A protein surface built from helices and a loop poses a mixed chemical problem: its nonpolar side chains need covering, while the charges, amides and backbone groups among them need partners to replace the water they lose. Here that surface belonged to a bacterial nucleoid-associated protein, and the binder was a helical miniprotein of 91 residues.

Target sequence: MANMFEMLKQAGQIKKQAGRFQKVLASKICEVSSPDGKISIKVNGKMELLGIDISPDLLLPENKTKLEKMLLHTWQLAQKEIEKIIQEETKNILGDFGNLPF

Starting binder: ESFLSRLARRFRNLPSPDREQFEAAVAKFESAEDKLEEVLERASEEPISADALRELGSAKDDVVVARFELKQLVVILLERAEEAEEEEEES

Computed backbone of the complex, before any changes:
């Protein structure tokens, strides 16, 4: 039967595992590029931005709108890759319960 | 009806500490989701800044953590619910 002491111990174990999960995510690095290769973004599984590379020919004033659109698109691609990493690592730890729909 | 609502019904016969822990974990997860939505709305209305990007990253991290913690708890509570049901059938 669960009681206050067991609940506190269980909550502590859950938090400890979540911290380990976060460390694993931080170690998972991906690099995503725009379709034309002129923008690259390096991020980790915690969505920490580790680097950006922009082709110099995009750094002209007439390219402002193109640069903004390409950055947004590349960031969206990175978010999709990170979501895959999070789901993968959740499954590695929780097995089939990683597929719970929330 | 949401999946979490169905779990709440499945867990309604567990001891009070288990139900309270589940309810608290759900509240934490939903609060993190609400906060992320608020942060995203502000970001869409304001100029990009380093502080805004940090706030967004923190809000997203909180959702990921809360969701993972809730999934862990659900694994534990599903096992307890199954064990309780088996003991009733044997007695």
């Amino acid at each position: 039967m669960a009681n206050m002491f067991e609940m506190l111990k269980q909550a502590g174990q859950i938090k400890k595992q979540a911290g380990r999960f976060q460390k694993v995510l931080a170690s998972k690095i991906c690099e995503v590029s725009s379709p034309d290769g002129k923008i690259s973004i390096k991020v980790n599984g915690k969505m920490e931005l580790l680097g950006i590379d922009i082709s110099p020919d995009l750094l002209l004033p007439e390219n402002k709108t193109k640069l903004e659109k390409m950055l947004l698109h590349t960031w969206q691609l990175a978010q999709k890759e990170i979501e895959k990493i999070i789901q993968e690592e959740t499954k590695n730890i929780l097995g089939d319960f990683g597929n719970l729909p929330f | 009806e949401s999946f979490l609502s169905r779990l709440a019904r499945r867990f309604r016969n567990l001891p009070s500490p288990d139900r309270e822990q589940f309810e608290a974990a759900v509240a934490k997860f939903e609060s993190a989701e609400d906060k992320l939505e608020e942060v995203l709305e502000r970001a869409s209305e304001e100029p990009i800044s380093a502080d805004a990007l940090r706030e967004l990253g923190s809000a997203k991290d909180d959702v990921v953590v809360a969701r993972f913690e809730l999934k862990q708890l659900v694994v534990i509570l599903l096992e307890r619910a199954e064990e309780a049901e088996e003991e009733e059938e044997e007695s």

Every structure and binding verdict was a computed prediction, not a measurement. Each variant was made from the best design so far, called the template.

In the starting model, most contacts came from the binder's third helix. Its Phe68 lay against target Gln17, Ala18, Phe21, Thr90, Ile93 and Leu94, while its Lys71 hydrogen-bonded to the backbone of the target's C-terminal tail.

With isoleucine in place of binder Phe3, glutamine in place of Lys60 and aspartate in place of Val65, the target was predicted to be engaged far worse than by the template. Phe3, in the first helix, had rested on target Leu100, Pro101 and Phe102, and Val65 on target Gln22; Lys60 had made only glancing contact. No reliable pose emerged, so the lost ring and the new charge were merely plausible causes.

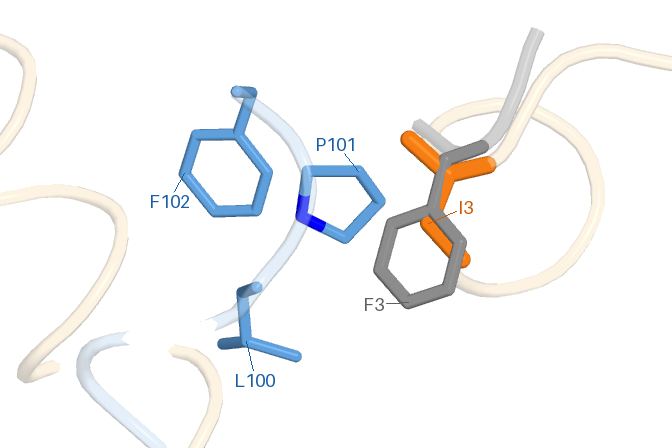
Isoleucine (orange) in place of Phe3 (gray), overlaid on the template's pose beside target Leu100, Pro101 and Phe102 (blue). Here and below, any dashes link polar atoms that lie close in one sampled model; the description keeps to bonds found in a majority of the models.

Relative to the template, a binder with tyrosine in place of both Leu4 and Phe68, asparagine in place of Asp18 and lysine in place of Gln21 probably bound far worse. Leu4 had touched target Phe102, and Gln21 had hydrogen-bonded to target Gln10. The variant could not be placed with confidence; perhaps the largely nonpolar surroundings of position 68 offered a hydroxyl no good partner.

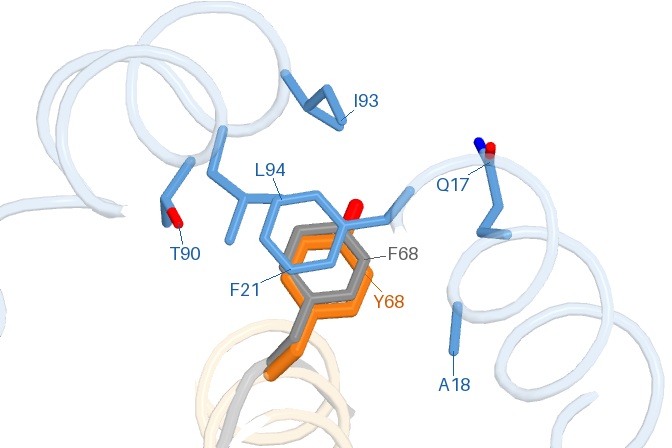
Tyrosine in place of Phe68, overlaid on the template's pose among target Phe21, Ile93 and Leu94.

For phenylalanine in place of binder Leu7, arginine in place of Lys60, tryptophan in place of Phe68 and valine in place of Ile76, the computed verdict was greatly reduced binding. The binder adopted another pose, with Phe7 on target Thr90 and Arg60 hydrogen-bonded to target Gln10. Neither Trp68 nor Val76 held a lasting contact, suggesting that the new interactions poorly replaced the old.

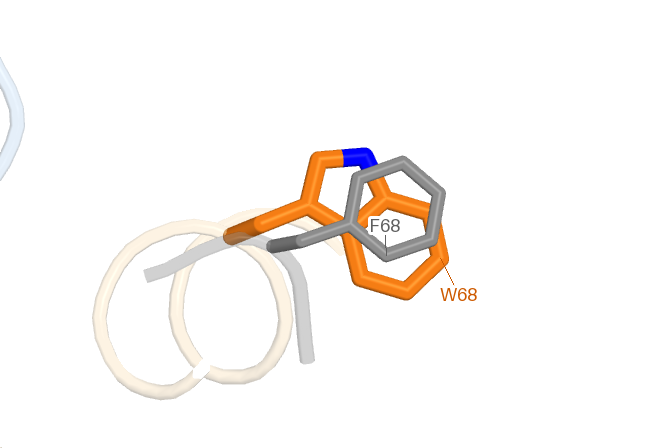
Tryptophan in place of Phe68, with the template laid onto the new pose.

The binder bearing glutamate in place of Leu7, threonine in place of Glu69 and aspartate in place of Leu73 greatly underperformed the template in prediction. Glu69 and Leu73 had both lain against target Ile14. No dependable pose was found, but a carboxylate facing that hydrocarbon side chain would presumably shed water at considerable cost.

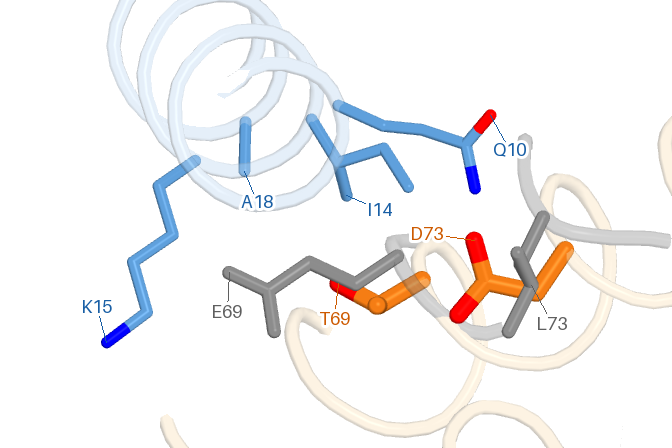
Threonine in place of Glu69 and aspartate in place of Leu73, overlaid on the template's pose near target Ile14, Lys15 and Ala18.

With lysine in place of both binder Ser44 and Val75, and alanine in place of Gln72, predicted binding was enhanced. Gln72 had hydrogen-bonded to the backbone of target Ile14; alanine gave up that bond but touched both Ile14 and Leu94 of the target, perhaps letting the helices settle closer. Lys75 kept valine's contact with target Phe97 and added Leu94, plausibly through its methylene chain. Position 44 stayed off the interface. All three swaps passed into the new template.

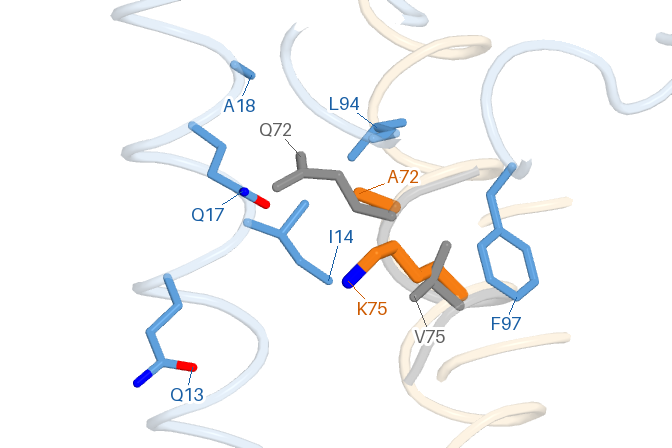
Alanine in place of Gln72 and lysine in place of Val75, near target Ile14, Leu94 and Phe97.

The variant with phenylalanine in place of Leu40, asparagine in place of Asp61, isoleucine in place of Lys75 and threonine in place of Leu78 showed improved binding in the model. In the second helix, Phe40 reached target Leu72 and Gln76, where leucine had made no lasting contact. Ile75 retained target Leu94 and Phe97 and added Phe5 and Leu8, apparently gathering both ends of the target into one hydrophobic cluster.

Binder Asn61 traded a salt bridge to target Lys46 for packing there and a hydrogen bond to target Gln22, while Thr78 stayed on target Phe97. Elsewhere, binder Pro17 and Gln21 lost their links to target Met7 and Gln10. No swap could be credited alone, and all four were carried forward in the template.

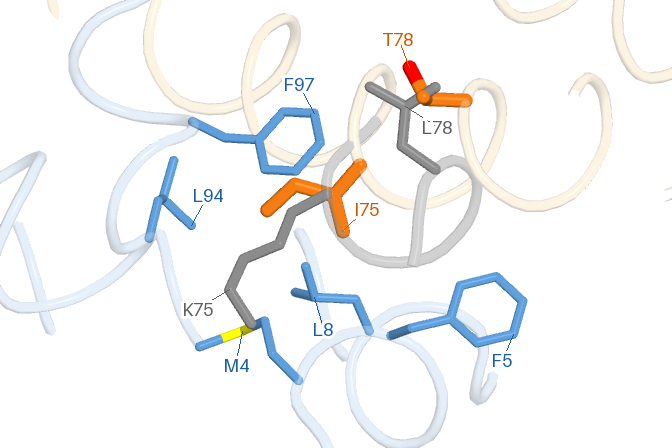
Isoleucine in place of Lys75 and threonine in place of Leu78, near target Phe5, Leu8, Leu94 and Phe97.

With valine in place of binder Phe40, glutamate in place of both Pro47 and Ile76, and glutamine in place of Phe68, modelled engagement of the target was far worse than the template's. No credible pose remained. Ile76 had lain on target Leu8, Lys9 and Ile14, so polar groups at 68 and 76, with a smaller side chain at 40, may have weakened several nonpolar patches at once.

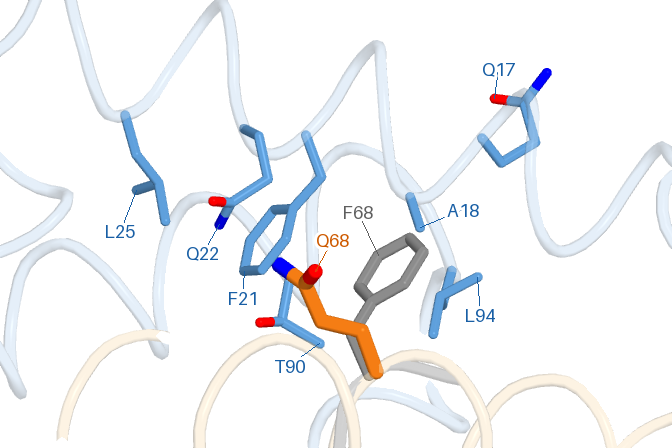
Glutamine in place of Phe68, overlaid on the template's pose near target Ala18, Phe21 and Leu94.

Relative to the template, a binder with glycine in place of Pro17, alanine in place of Ser31 and leucine in place of Ile48 was expected to bind about the same. Positions 17 and 31 had no stable contacts before or after. In the loop preceding the third helix, Leu48 kept target Glu68 and Leu71, adding Leu72 and a backbone hydrogen bond to Glu68. These additions brought no evident gain, and the template stood.

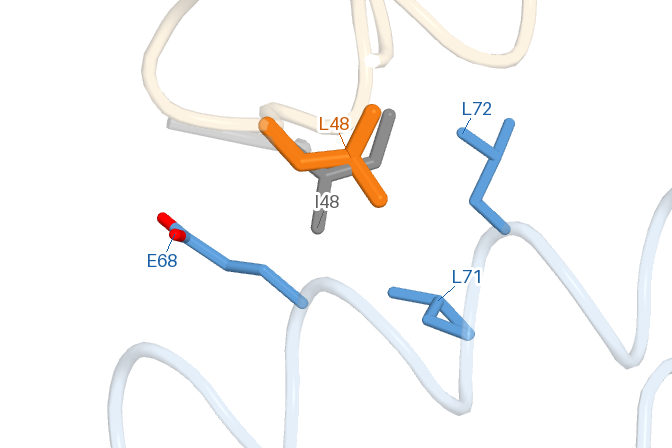
Leucine in place of Ile48, beside target Glu68, Leu71 and Leu72.

For phenylalanine in place of binder Leu7, histidine in place of both Arg67 and Glu79, and lysine in place of Ile76, the predicted verdict was reduced binding. His67 hydrogen-bonded to the backbone of target Phe102 but lacked arginine's salt bridge to target Glu83. Lys76 only grazed the target, His79 left target Phe5, and binder Lys71 lost part of its hold on the tail. These losses apparently outweighed Phe7's new contact with target Phe97.

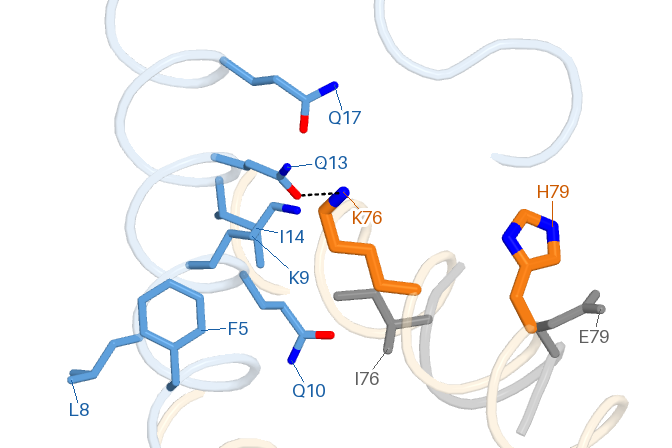
Lysine in place of Ile76 and histidine in place of Glu79, near target Phe5, Leu8, Lys9 and Ile14.

The binder bearing methionine in place of both Phe3 and Arg80, lysine in place of Ala72 and glutamine in place of Val74 fell far below the template in predicted binding. Its pose was uncertain. Ala72 had nestled among target Leu8, Ile14 and Leu94, probably too confined a space for a long, charged chain, and Val74 had covered target Phe97 and Leu100, unlikely partners for an amide.

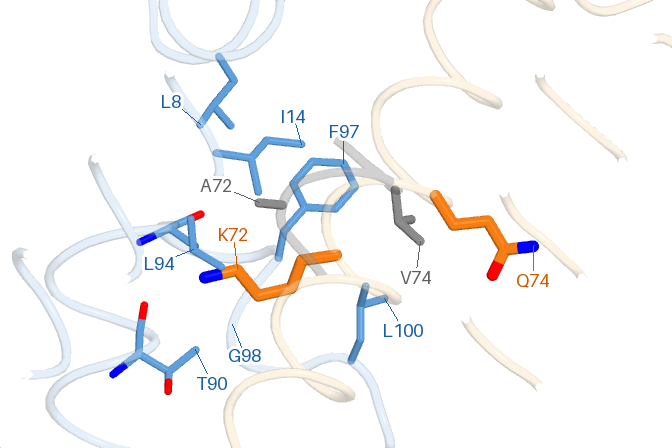
Lysine in place of Ala72 and glutamine in place of Val74, overlaid on the template's pose near target Leu8, Ile14, Leu94 and Phe97.

With methionine in place of binder Phe40, arginine in place of Lys60, phenylalanine in place of Arg67 and glutamine in place of Arg80, computed binding was sharply reduced. In the template, Lys60 and Arg67 had both paired with target Glu83. Arginine preserved the charge at 60, but phenylalanine removed it at 67, a possible cause that could not be checked without a trustworthy pose.

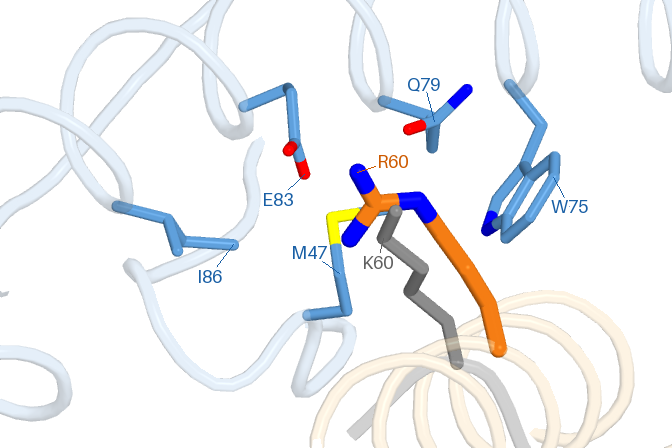
Arginine in place of Lys60, overlaid on the template's pose near target Met47, Gln79 and Glu83.

The variant with tyrosine in place of Phe40, asparagine in place of Pro47, threonine in place of Phe68 and methionine in place of Ile75 showed much weaker predicted binding. The binder sat differently, and none of the new side chains touched the target consistently. Small, polar threonine was probably a poor substitute for the ring against target Phe21, although the packing at 40 and 75 had also gone.

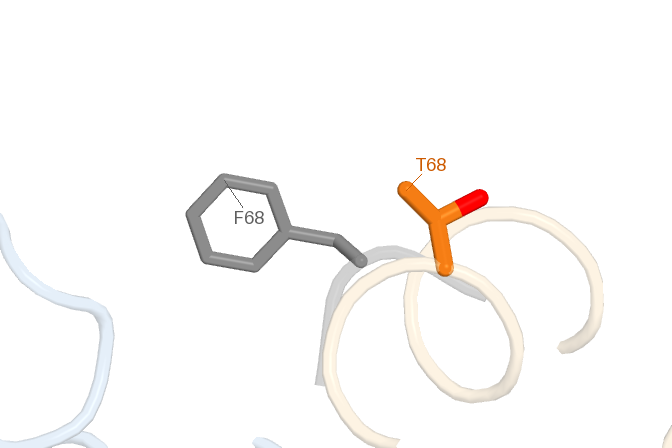
Threonine in place of Phe68, with the template laid onto the new pose.

With tyrosine in place of binder Ile48, histidine in place of Asn61, isoleucine in place of Phe68 and tryptophan in place of Leu73, the target was predicted to be held far less well than by the template. No arrangement was convincing. Isoleucine kept position 68 nonpolar without the flat ring, and tryptophan added bulk where leucine had met target Ile14, so shape may have mattered.

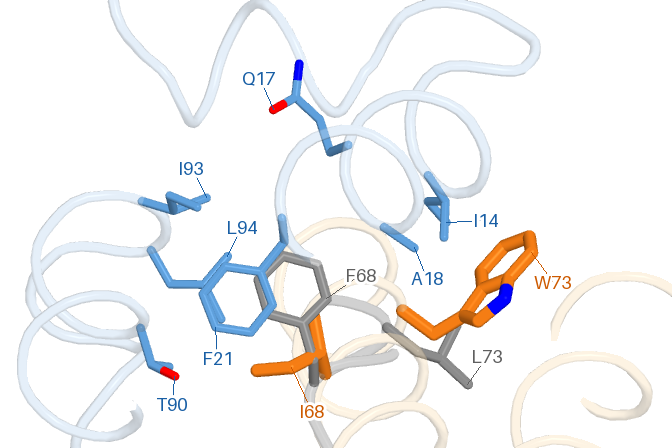
Isoleucine in place of Phe68 and tryptophan in place of Leu73, with target Ile14, Phe21 and Leu94.

Relative to the template, a binder with asparagine in place of Asp18, leucine in place of Ile48 and valine in place of Ala50 had about the same modelled affinity. Leu48 again added target Leu72 and the backbone bond to target Glu68. Val50 merely brushed target Leu49 and Ile52, and position 18 remained unengaged. Either aliphatic isomer seemed adequate at 48, and the template was kept.

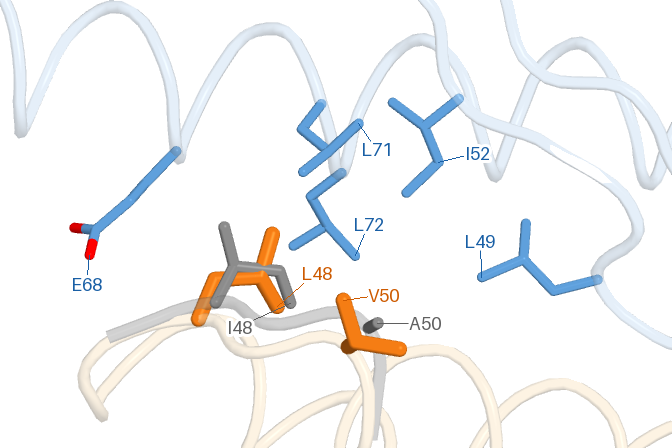
Leucine in place of Ile48 and valine in place of Ala50, near target Leu49, Ile52, Glu68 and Leu72.

For leucine in place of binder Lys60, tryptophan in place of Phe68 and isoleucine in place of Arg80, the computed verdict was weaker binding. This time Trp68 kept phenylalanine's partners and added target Thr90. Leu60 still lay on target Met47 and Gln79 but lost the hydrogen bond to Gln79 and the salt bridge to Glu83. Those losses could explain the decline, as could the larger ring shifting the interface, since binder Phe40 also slipped off target Leu72.

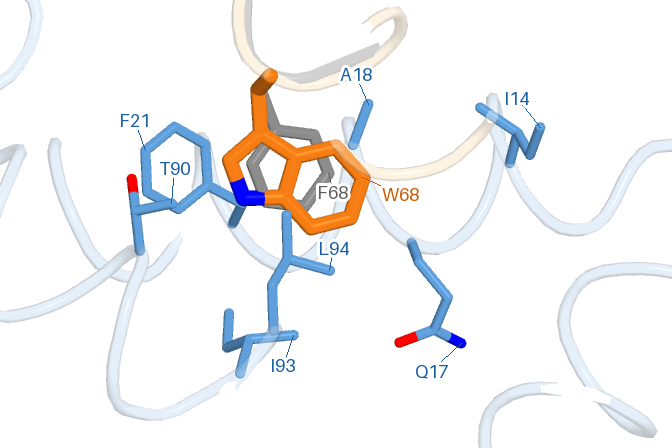
Tryptophan in place of Phe68, among target Phe21, Thr90, Ile93 and Leu94.

The binder bearing tryptophan in place of Phe3 and arginine in place of both Pro47 and Ile48 was predicted to underperform the template. Trp3 retained target Leu100 and Pro101 but lost Phe102. Neither arginine formed a salt bridge with target Glu68, and Arg48 forfeited isoleucine's contacts with that residue and target Leu71, suggesting that packing had been surrendered without compensation.

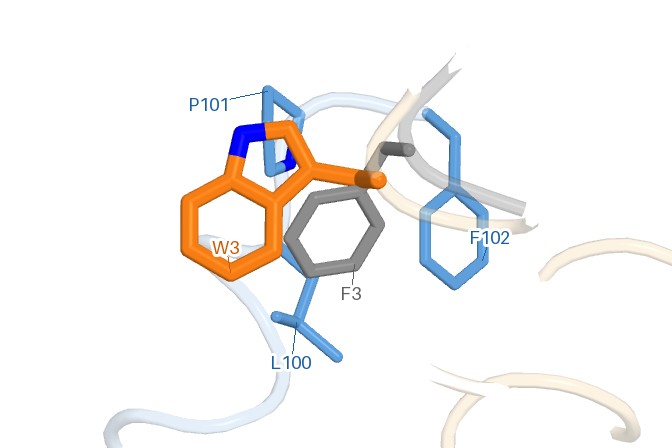
Tryptophan in place of Phe3, beside target Leu100, Pro101 and Phe102.

The best design overall was the template carrying Phe40, Lys44, Asn61, Ala72, Ile75 and Thr78. Its interface was confidently modelled, and it was predicted to bind better than the starting design.

Final binder: ESFLSRLARRFRNLPSPDREQFEAAVAKFESAEDKLEEVFERAKEEPISADALRELGSAKNDVVVARFELKALVIILTERAEEAEEEEEES

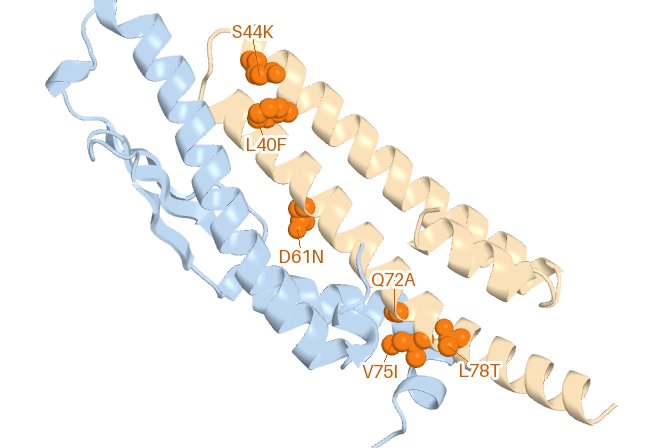
The final complex, with the target pale blue, the binder pale orange and the changed side chains as orange spheres.

The predictions favored a nonpolar face along the binder's third helix: phenylalanine at 68 against target Phe21, a small residue at 72, and aliphatic side chains at 73 to 76 covering target Phe5, Leu8, Ile14, Leu94 and Phe97. On either side, binder Phe3 and Lys71 held the target's tail, while Phe40 and isoleucine or leucine at 48 covered the helix around target Leu72. The preferred polar partners were Lys60 and Arg67 facing target Glu83, and Asn61 facing target Gln22.

Because swaps always came in groups, each preference remained an inference. On that footing, the predictions argued against replacing binder Phe68, putting charged or polar groups at 72, 73, 74 or 76, introducing arginine at 48, or removing the positive charges at 60 and 67.